Biochemist: What surface does this 64-residue minibinder cover? Its target is a heme haloperoxidase family profile domain-containing protein from Peronosporaceae, possibly just one domain of it.

The target sequence is: MVSFTRSLAAAGIAMAVTSSSTLALEEGDYFRPASSVTSGIYGTTAAYRRSPCPALNTLANHGYLPRNGQNITHDMLSTALENVYNIGSGVAAILVSQVPDTINLDYLGIHNKIEHDASLAHTDAYYGYDPMKANETLAEDLFSRAGSDGLLTNKIVAATRKDRGKTCNAENPECQYGVKAQTLAFLEASVLLMALGTGDTISVEHARSFIMDEKFPADYEAPKSTVGVVELLARAATLKAESLV

The starting binder is: MTDEEAIEFLKLLLDYDPDPEDVDDFFDDIGYFMSGGKLETYEDRKAFGRKEFREALEELEARR

A model of the two together, with the target as the first chain:
């Protein structure tokens, strides 16, 4: 009897090596970790870290960022934003300048730094929910505003932002939806339409995939034109101007 | 959104009568982001933010 054959027949190691398909996740493959092992609360010890940003969580779920959402450098962030979303290097540099040289994704859950009240689809910090979790009621309210074409437009997003601010001010005794939070919200809405959408719109089907599942739609295409500083600022100005009327 | 529509909204924002503190504070916050937090005064950040929007307008007008 060959000793090598006995080593293979000792059993569980050999079977584990040959039977596990989950160890074969490749870049681009979708895997969303279970909520029991995932958190976006700043300082969490969960094995998987996530953020209030569906776009970044989608990158981690597809392996374009570390799947555990940990030890993410400026270079990793810039490369993923540029390569996957066609975000220009100028915009990427501005975005990464907002965070330390290396982060875990739960860093973005610090209230009033990047995370803010009156989000389109996330609950205000006052209510104590994990910042990574989209609120299904808020998300479905957003999606319900699309017309018969199934598209979320600049005007629809701006009107939704206004309604979120009203609800925050009326119902949240700790509401902080001043100009800083509004500015972040306009920049985030610009990215939603331009990088996740088609420039002017995002379909409800695509918005749901990113916001609820944190998954690339099967037909996702990065923007044909690079999302540059001029484009970002032009969109933000449009959203701000529409909010004044 | 067309470039012409973007130009119109940028002009509206930049030429807006400054009674609404909202518009000035928006320029301040954009100036904070665009400078990486390195400008320390409200007036410097506001001026920088306004400049960034002016440059975006000029770029769009040049594309015409």
């Amino acid at each position: 009897m060959v000793s090598f054959t006995r080593s293979l027949a000792a059993a569980g190691i050999a079977m584990a090596v040959t039977s596990s398909s989950t160890l074969a996740l490749e870049e681009g493959d979708y895997f969303r970790p279970a909520s029991s092992v995932t958190s976006g609360i700043y300082g969490t010890t969960a094995a998987y870290r996530r953020s209030p940003c569906p776009a970044l969580n989608t990158l981690a779920n597809h392996g374009y960022l570390p799947r555990n959402g940990q030890n993410i450098t400026h270079d990793m962030l810039s490369t993923a934003l540029e390569n996957v979303y066609n975000i220009g290097s100028g915009v990427a540099a501005i975005l990464v300048s907002q965070v330390p040289d290396t982060i875990n994704l739960d860093y973005l859950g610090i209230h009033n730094k990047i995370e803010h009240d009156a989000s389109l689809a996330h609950t205000d910090a006052y209510y104590g929910y994990d910042p990574m979790k989209a609120n299904e009621t808020l998300a479905e309210d957003l999606f319900s505003r699309a017309g018969s074409d199934g598209l979320l437009t600049n005007k629809i997003v701006a009107a939704t932002r206004k309604d979120r601010g009203k609800t925050c001010n009326a119902e949240n005794p700790e509401c902080q939806y001043g100009v800083k939070a509004q500015t972040l919200a306009f920049l985030e809405a610009s990215v939603l339409l331009m990088a996740l959408g088609t420039g002017d719109t995002i379909s409800v089907e695509h918005a749901r995939s990113f916001i609820m599942d944190e998954k690339f739609p099967a037909d996702y295409e990065a923007p044909k034109s690079t999302v540059g500083v001029v484009e970002l600022l032009a969109r933000a100005a449009t959203l701000k101007a529409e909010s004044l009327v | 959104m067309t470039d012409e529509e973007a130009i119109e909204f940028l002009k509206l924002l930049l030429d807006y009568d400054p009674d609404p503190e909202d518009v000035d504070d928006f320029f301040d916050d954009i100036g904070y982001f665009m400078s990486g937090g390195k400008l320390e005064t409200y007036e410097d950040r506001k001026a920088f933010g306004r400049k960034e929007f002016r440059e975006a307008l000029e770029e769009l007008e040049a594309r015409r």

Structural biologist: It covers a mostly helical surface, around target residues I94 and Q98, V179 to L187, and V229 to L244. Much of this is nonpolar, with charges at K180, E231 and K240, among others. The structures and outcomes we discuss are computed, so they are plausible predictions that no measurement has confirmed.

Biochemist: The starting design is our incumbent, the best so far. What does F26E/Y32L do to it?

Structural biologist: Predicted affinity falls sharply. Binder F26, in helix 2, lies against target T183, F186, A236 and K240, while binder Y32 only grazes target Q98. The candidate cannot be placed reliably. Putting a charge in that largely nonpolar site is the likely cost, though neither substitution is tested alone.

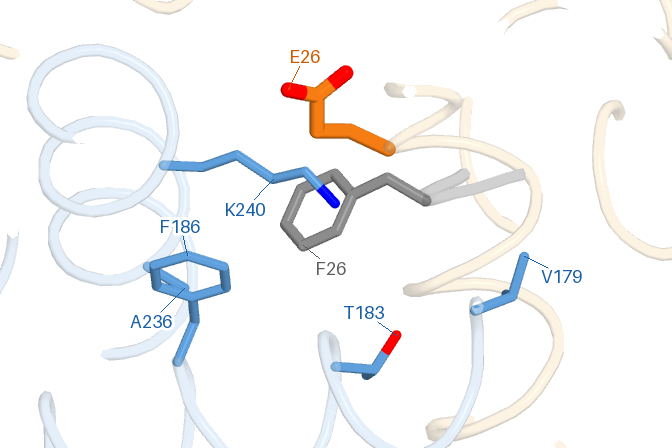
F26E is shown with target V179, T183, F186, A236 and K240, with the old side chain gray, the new one orange and the target's residues blue. Each close-up shows one of several predicted models, with close polar atoms joined by dashes; the discussion ignores those that don't recur across predictions.

Biochemist: How about D22W/F53V?

Structural biologist: It ranks far lower. The tryptophan in helix 2 reaches target K240, A241 and L244, but valine in helix 3 gives up phenylalanine's contacts with target L233 and A237. Binder L10 and L13 also lose target A237, suggesting that the new contacts cannot make up for disturbed central packing.

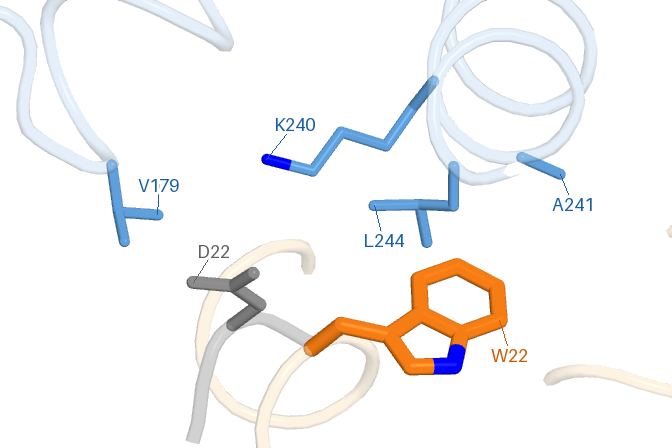
D22W is shown with target V179, K240, A241 and L244.

Biochemist: And F33E/E52R?

Structural biologist: That is predicted to weaken binding greatly. Binder F33 rests on target Q98, T183, L184 and L187, whereas binder E52 hardly meets the target. No dependable pose emerges, but a carboxylate is probably a poor partner for those leucines.

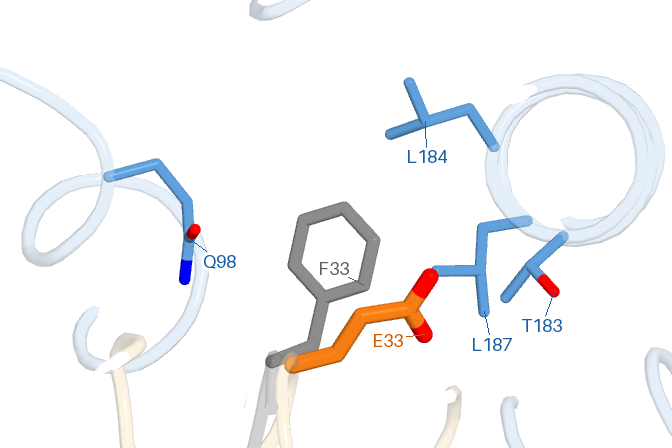
F33E is laid onto the earlier pose beside target Q98, T183, L184 and L187.

Biochemist: What happens with M1Q/F53V/R63A?

Structural biologist: It is far inferior by the score. Binder M1 lies against target A234, R235 and T238 and makes a backbone hydrogen bond to target D200; glutamine keeps none of this. Binder V53 again falls short of the target, and A63 cannot form arginine's salt bridge to target E231. Any of these losses could matter.

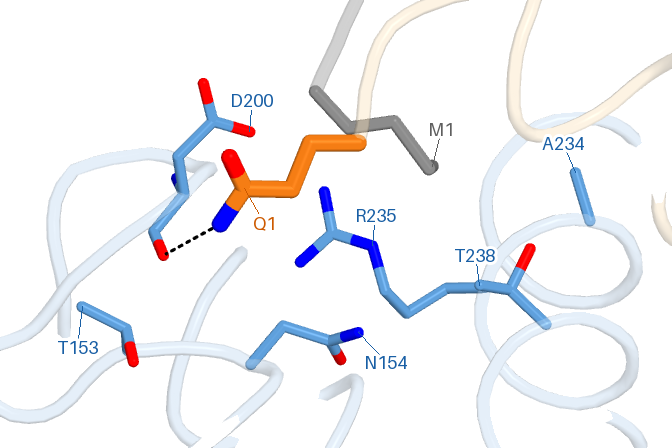
M1Q appears with target N154, D200, A234, R235 and T238.

Biochemist: Where does L13R/I30E land?

Structural biologist: It ranks much lower. Binder L13, in helix 1, covers target A237, and binder I30, in helix 2, meets target T183. The candidate's placement is uncertain. Both substitutions put charges where hydrocarbon sat, and stripping water from them is presumably expensive.

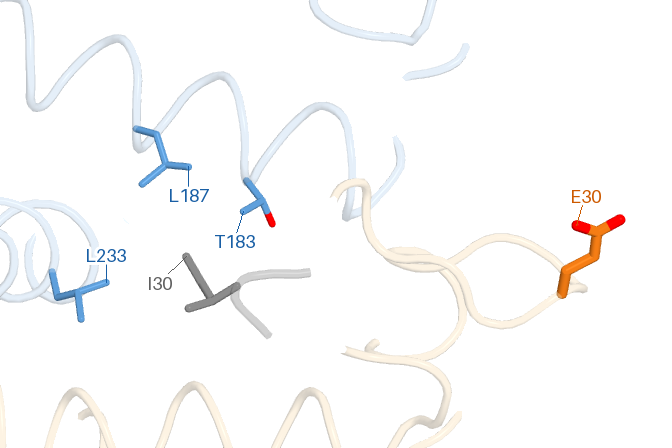
I30E is overlaid on the earlier pose near target T183, L187 and L233.

Biochemist: What about F9Y/L60A?

Structural biologist: Predicted affinity falls steeply. Binder F9 contacts target T238, A241 and E242, and binder L60 covers target V230. The added hydroxyl may fit badly, or alanine may leave that valine exposed; without a trustworthy pose, the cause stays open.

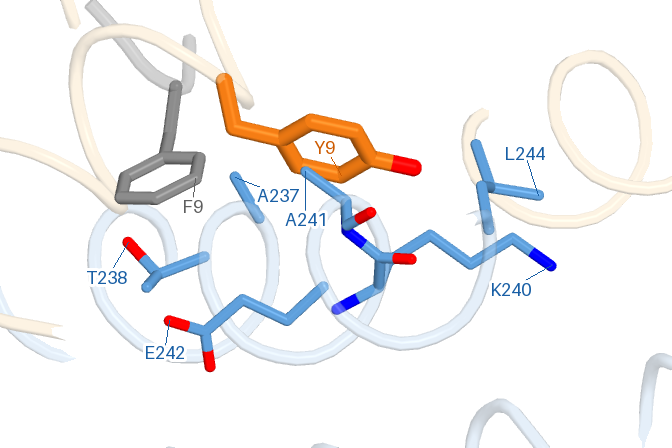
F9Y is laid onto the earlier pose near target T238, A241 and E242.

Biochemist: And F26E/I30H/R63Y?

Structural biologist: This candidate is far inferior by the score. It makes two nonpolar binder residues facing target T183 more polar and removes the arginine that pairs with target E231. No clear binding arrangement results. F26E has now appeared twice with a large drop, though never alone.

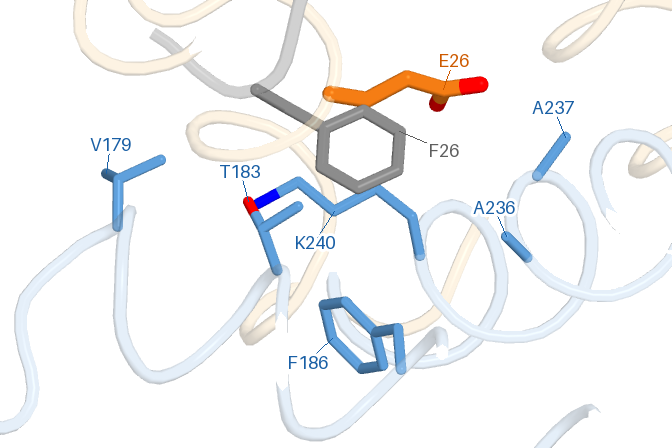
F26E is overlaid on the earlier pose among target T183, F186, A236 and K240.

Biochemist: How does L12Y/F33I fare?

Structural biologist: It ranks higher and becomes the incumbent. Tyrosine in helix 1 settles against target A241, which leucine only brushed, and binder L13 gains target K240. Binder I33 keeps target L187 and the backbone hydrogen bond to target Q98, while shedding the ring's other contacts. Better packing along helix 1 may explain the gain, but the substitutions come together.

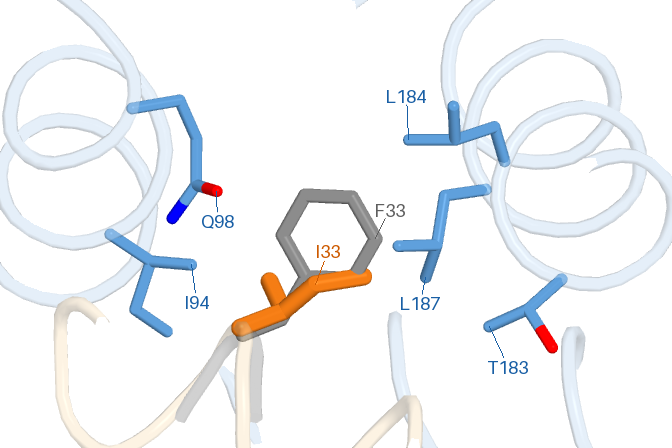
F33I is shown with target I94, Q98, T183, L184 and L187.

Biochemist: On that background, what does I30K/F53V do?

Structural biologist: It is predicted to weaken binding severely. Binder I30 now touches target T183 and L187, and binder F53 covers target L233 and A237. The pose becomes unreliable, plausibly because one nonpolar contact acquires a charge while the other shrinks.

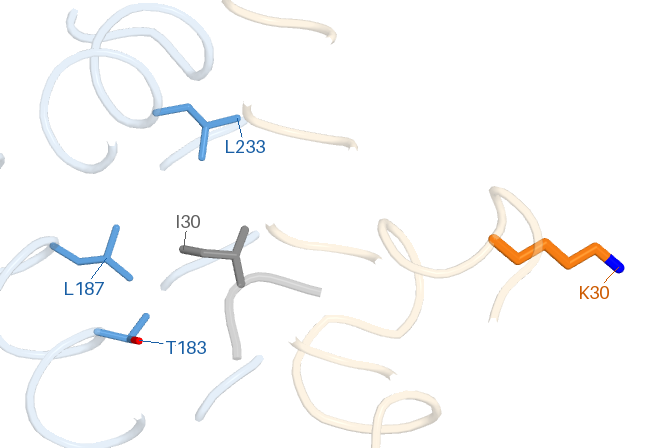
I30K is laid onto the earlier pose beside target T183, L187 and L233.

Biochemist: What of M1L/D29Q/I33Y?

Structural biologist: Predicted affinity is about unchanged, so the incumbent stays. Leucine preserves most of methionine's contacts. Binder Q29 still lies against target V179, K180 and T183 but loses aspartate's hydrogen bonds, while binder Y33 restores ring contacts with target Q98, T183 and L184. Gains and losses may cancel, or each may be small.

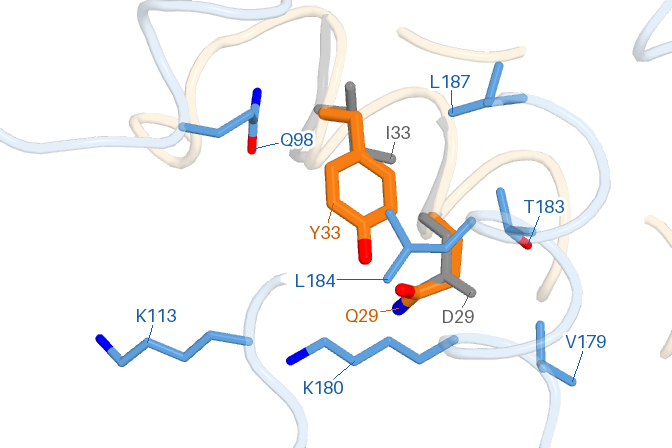
I33Y and D29Q appear with target Q98, V179, K180, T183, L184 and L187.

Biochemist: And A6G/F9A/D17F?

Structural biologist: Predicted affinity rises, and all three are carried forward. In the binder's loop, D17 has no stable target partner, but F17 lies against target K240, whose long hydrocarbon stem can suit a ring. Binder A9 sits against target A237 and T238, giving up A241 and E242. Binder G6 remains marginal, and binder Y16 loses target L244. The new loop contact or a closer fit of helix 1 could be responsible.

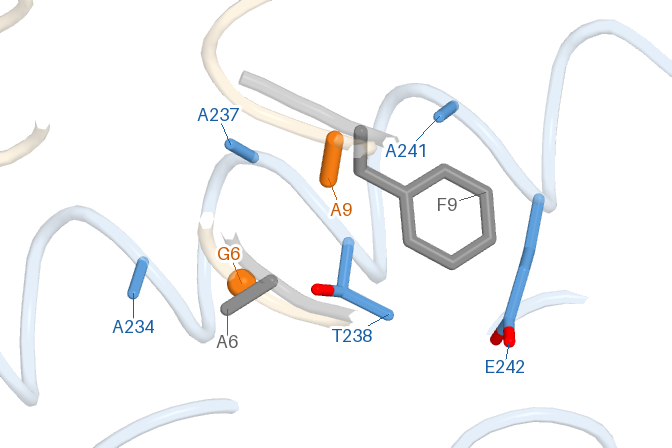
F9A and A6G are shown with target A234, A237, T238, A241 and E242.

Biochemist: How does Y12W/L13F/R63L compare?

Structural biologist: It ranks far lower. Binder W12 spreads over target K240, A241 and L244, but binder F13 loses leucine's contact with that lysine, and binder L63 cannot pair with target E231. Binder A56 also leaves target L233. The larger ring at position 12 apparently cannot compensate.

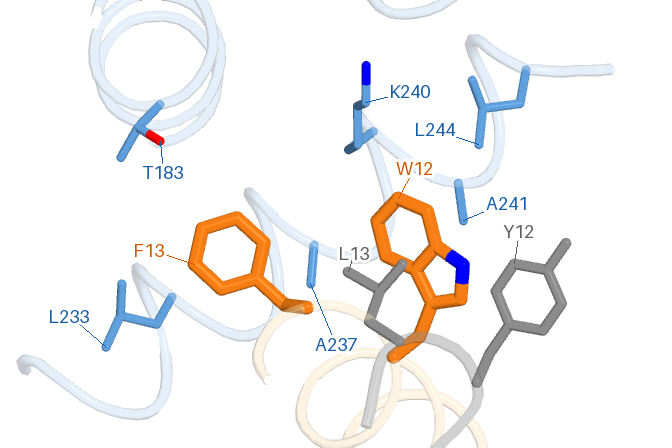
L13F and Y12W appear with target A237, K240, A241 and L244.

Biochemist: What comes of E5M/F26H/R63E?

Structural biologist: A large fall in predicted affinity. Binder E5 scarcely reaches target T238, but binder F26 rests on target K240, and R63E puts an acid where arginine paired with target E231. The complex is poorly defined, so charge repulsion and the more polar ring are only suspects.

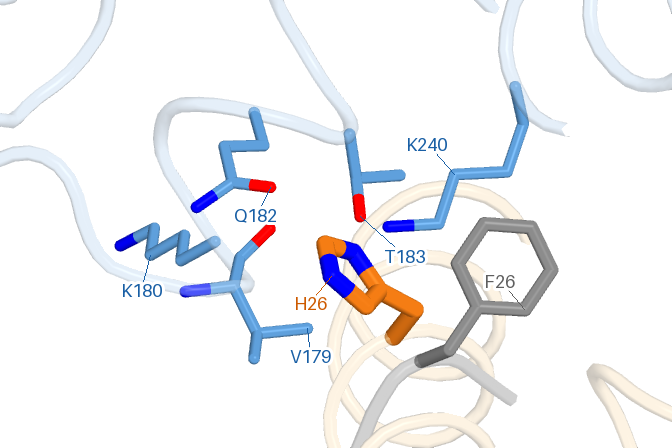
F26H is overlaid on the earlier pose near target V179, T183 and K240.

Biochemist: And M1L/M34I?

Structural biologist: It ranks about level, and neither substitution is kept. Binder L1 reproduces methionine's contacts with target D200, A234, R235 and T238, and binder I34 still meets target I94 and L233. Both positions seem to tolerate a similarly sized nonpolar side chain.

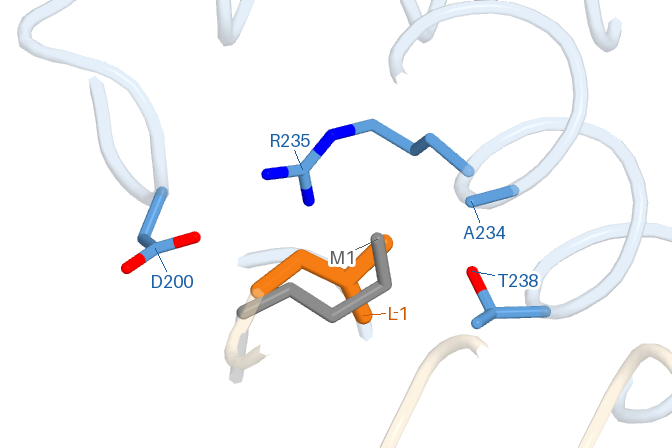
M1L is shown with target D200, A234, R235 and T238.

Biochemist: What does D29E/E52K do?

Structural biologist: It is predicted to strengthen binding and becomes the incumbent. Binder E29 stays against target K180 and T183, losing target V179 and the hydrogen bond to the K180 backbone. Binder K52, like the glutamate before it, only skims target L233. Elsewhere, binder Y12 gains target L244, but the contacts do not clearly explain the improvement.

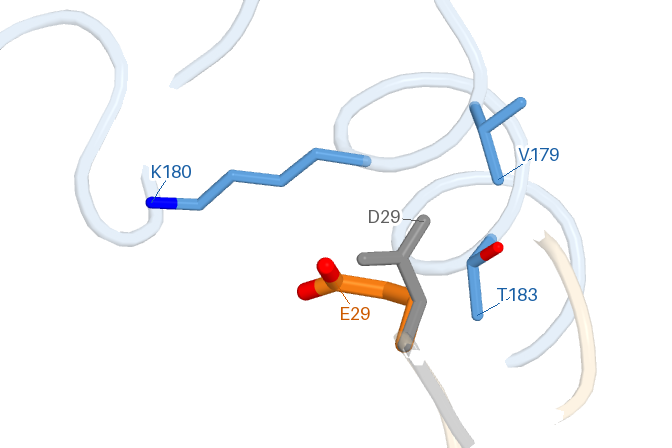
D29E appears with target V179, K180 and T183.

Biochemist: How about L10F/R63E?

Structural biologist: It is much inferior by the score. Binder L10 fits against target A234 and A237, where a ring may be too bulky, and the charge opposite target E231 is reversed again. With no reliable placement, either or both could be at fault.

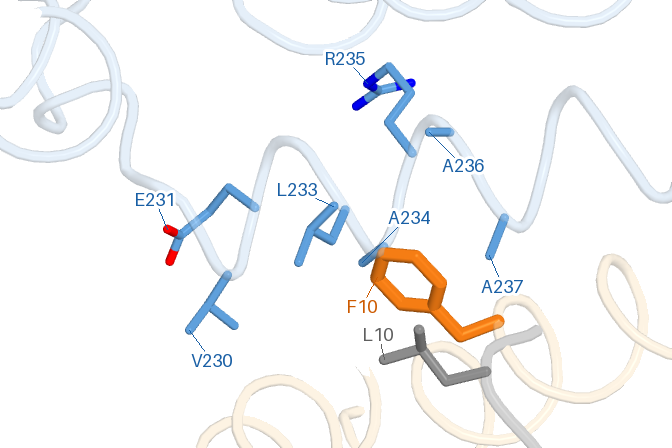
L10F is laid onto the earlier pose near target E231, L233, A234 and A237.

Biochemist: And L13F/F53W?

Structural biologist: Predicted affinity falls a long way. Binder F13 retains target A237 and K240, and binder W53 touches target A237 as well as L233. Other contacts form too, but binder L10 loses target A237, and binder Y12 loses target A241 and L244. The added bulk may be displacing helix 1.

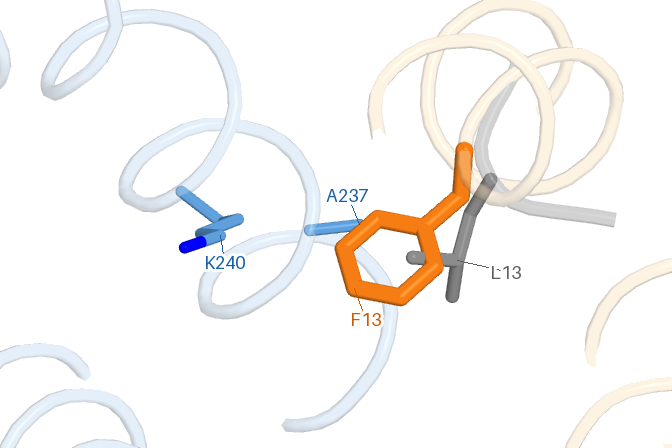
L13F is shown with target A237 and K240.

Biochemist: What happens with M1K/P18I?

Structural biologist: It ranks lower. Lysine abandons methionine's contacts with target D200, A234 and R235. In the binder's loop, isoleucine loses proline's contact with target L244, and neighbouring F17 comes away from target K240 and L244. Binder E5 gains a hydrogen bond to target N154 but approaches the like charge of target E242. Proline may help hold the loop in place.

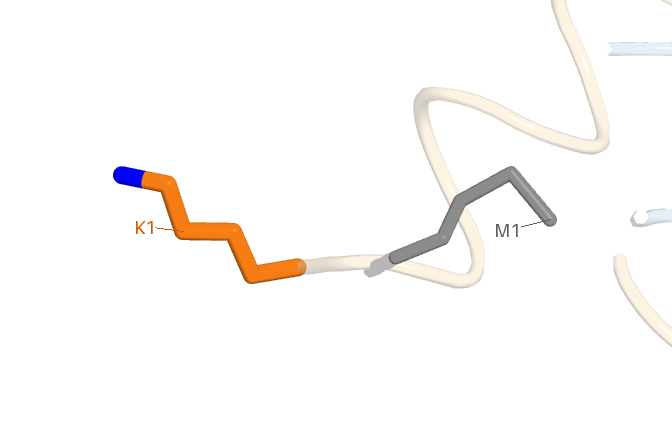
M1K is shown with the old binder laid onto the new pose and no target residue close enough to draw.

Biochemist: Which design is best overall?

Structural biologist: The incumbent carrying A6G/F9A/L12Y/D17F/D29E/F33I/E52K. It ranks far higher than the start, and its interface is confidently predicted.

Its sequence is: MTDEEGIEALKYLLDYFPDPEDVDDFFDEIGYIMSGGKLETYEDRKAFGRKKFREALEELEARR

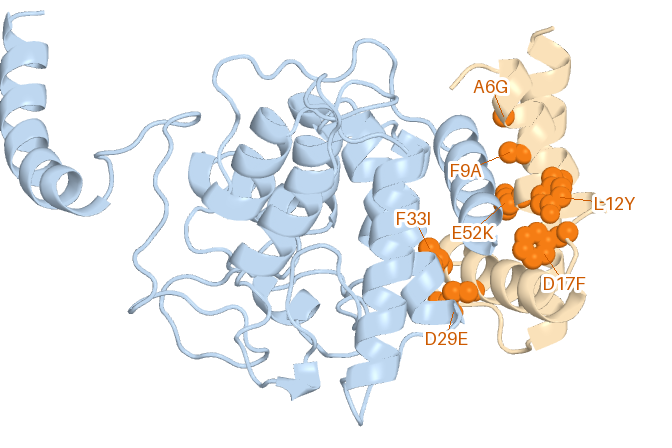
The final complex is shown with the target pale blue, the binder pale orange and the side chains that differ from the start as orange spheres.

Biochemist: So what does this target want from a binder?

Structural biologist: The predictions favor a closely fitted nonpolar centre: binder L10 and L13 over target A237, binder F26 and I30 around target T183, and binder F53 on target L233. Binder position 33 accepts isoleucine or an aromatic ring against target L187, and binder positions 1 and 34 accept methionine or a similar aliphatic residue.

Around that centre, they favor a small binder residue at 9, with Y12, F17 and P18 covering target K240, A241 and L244. They also favor an acid at binder 29 beside target K180, and arginine at binder 63 opposite target E231.

They disfavor charges at binder 13, 26, 30 and 33, polar replacements for M1, rings at 10 or 13, shrinking or enlarging F53, and losing R63. Every candidate combines substitutions, so each of these preferences remains an inference.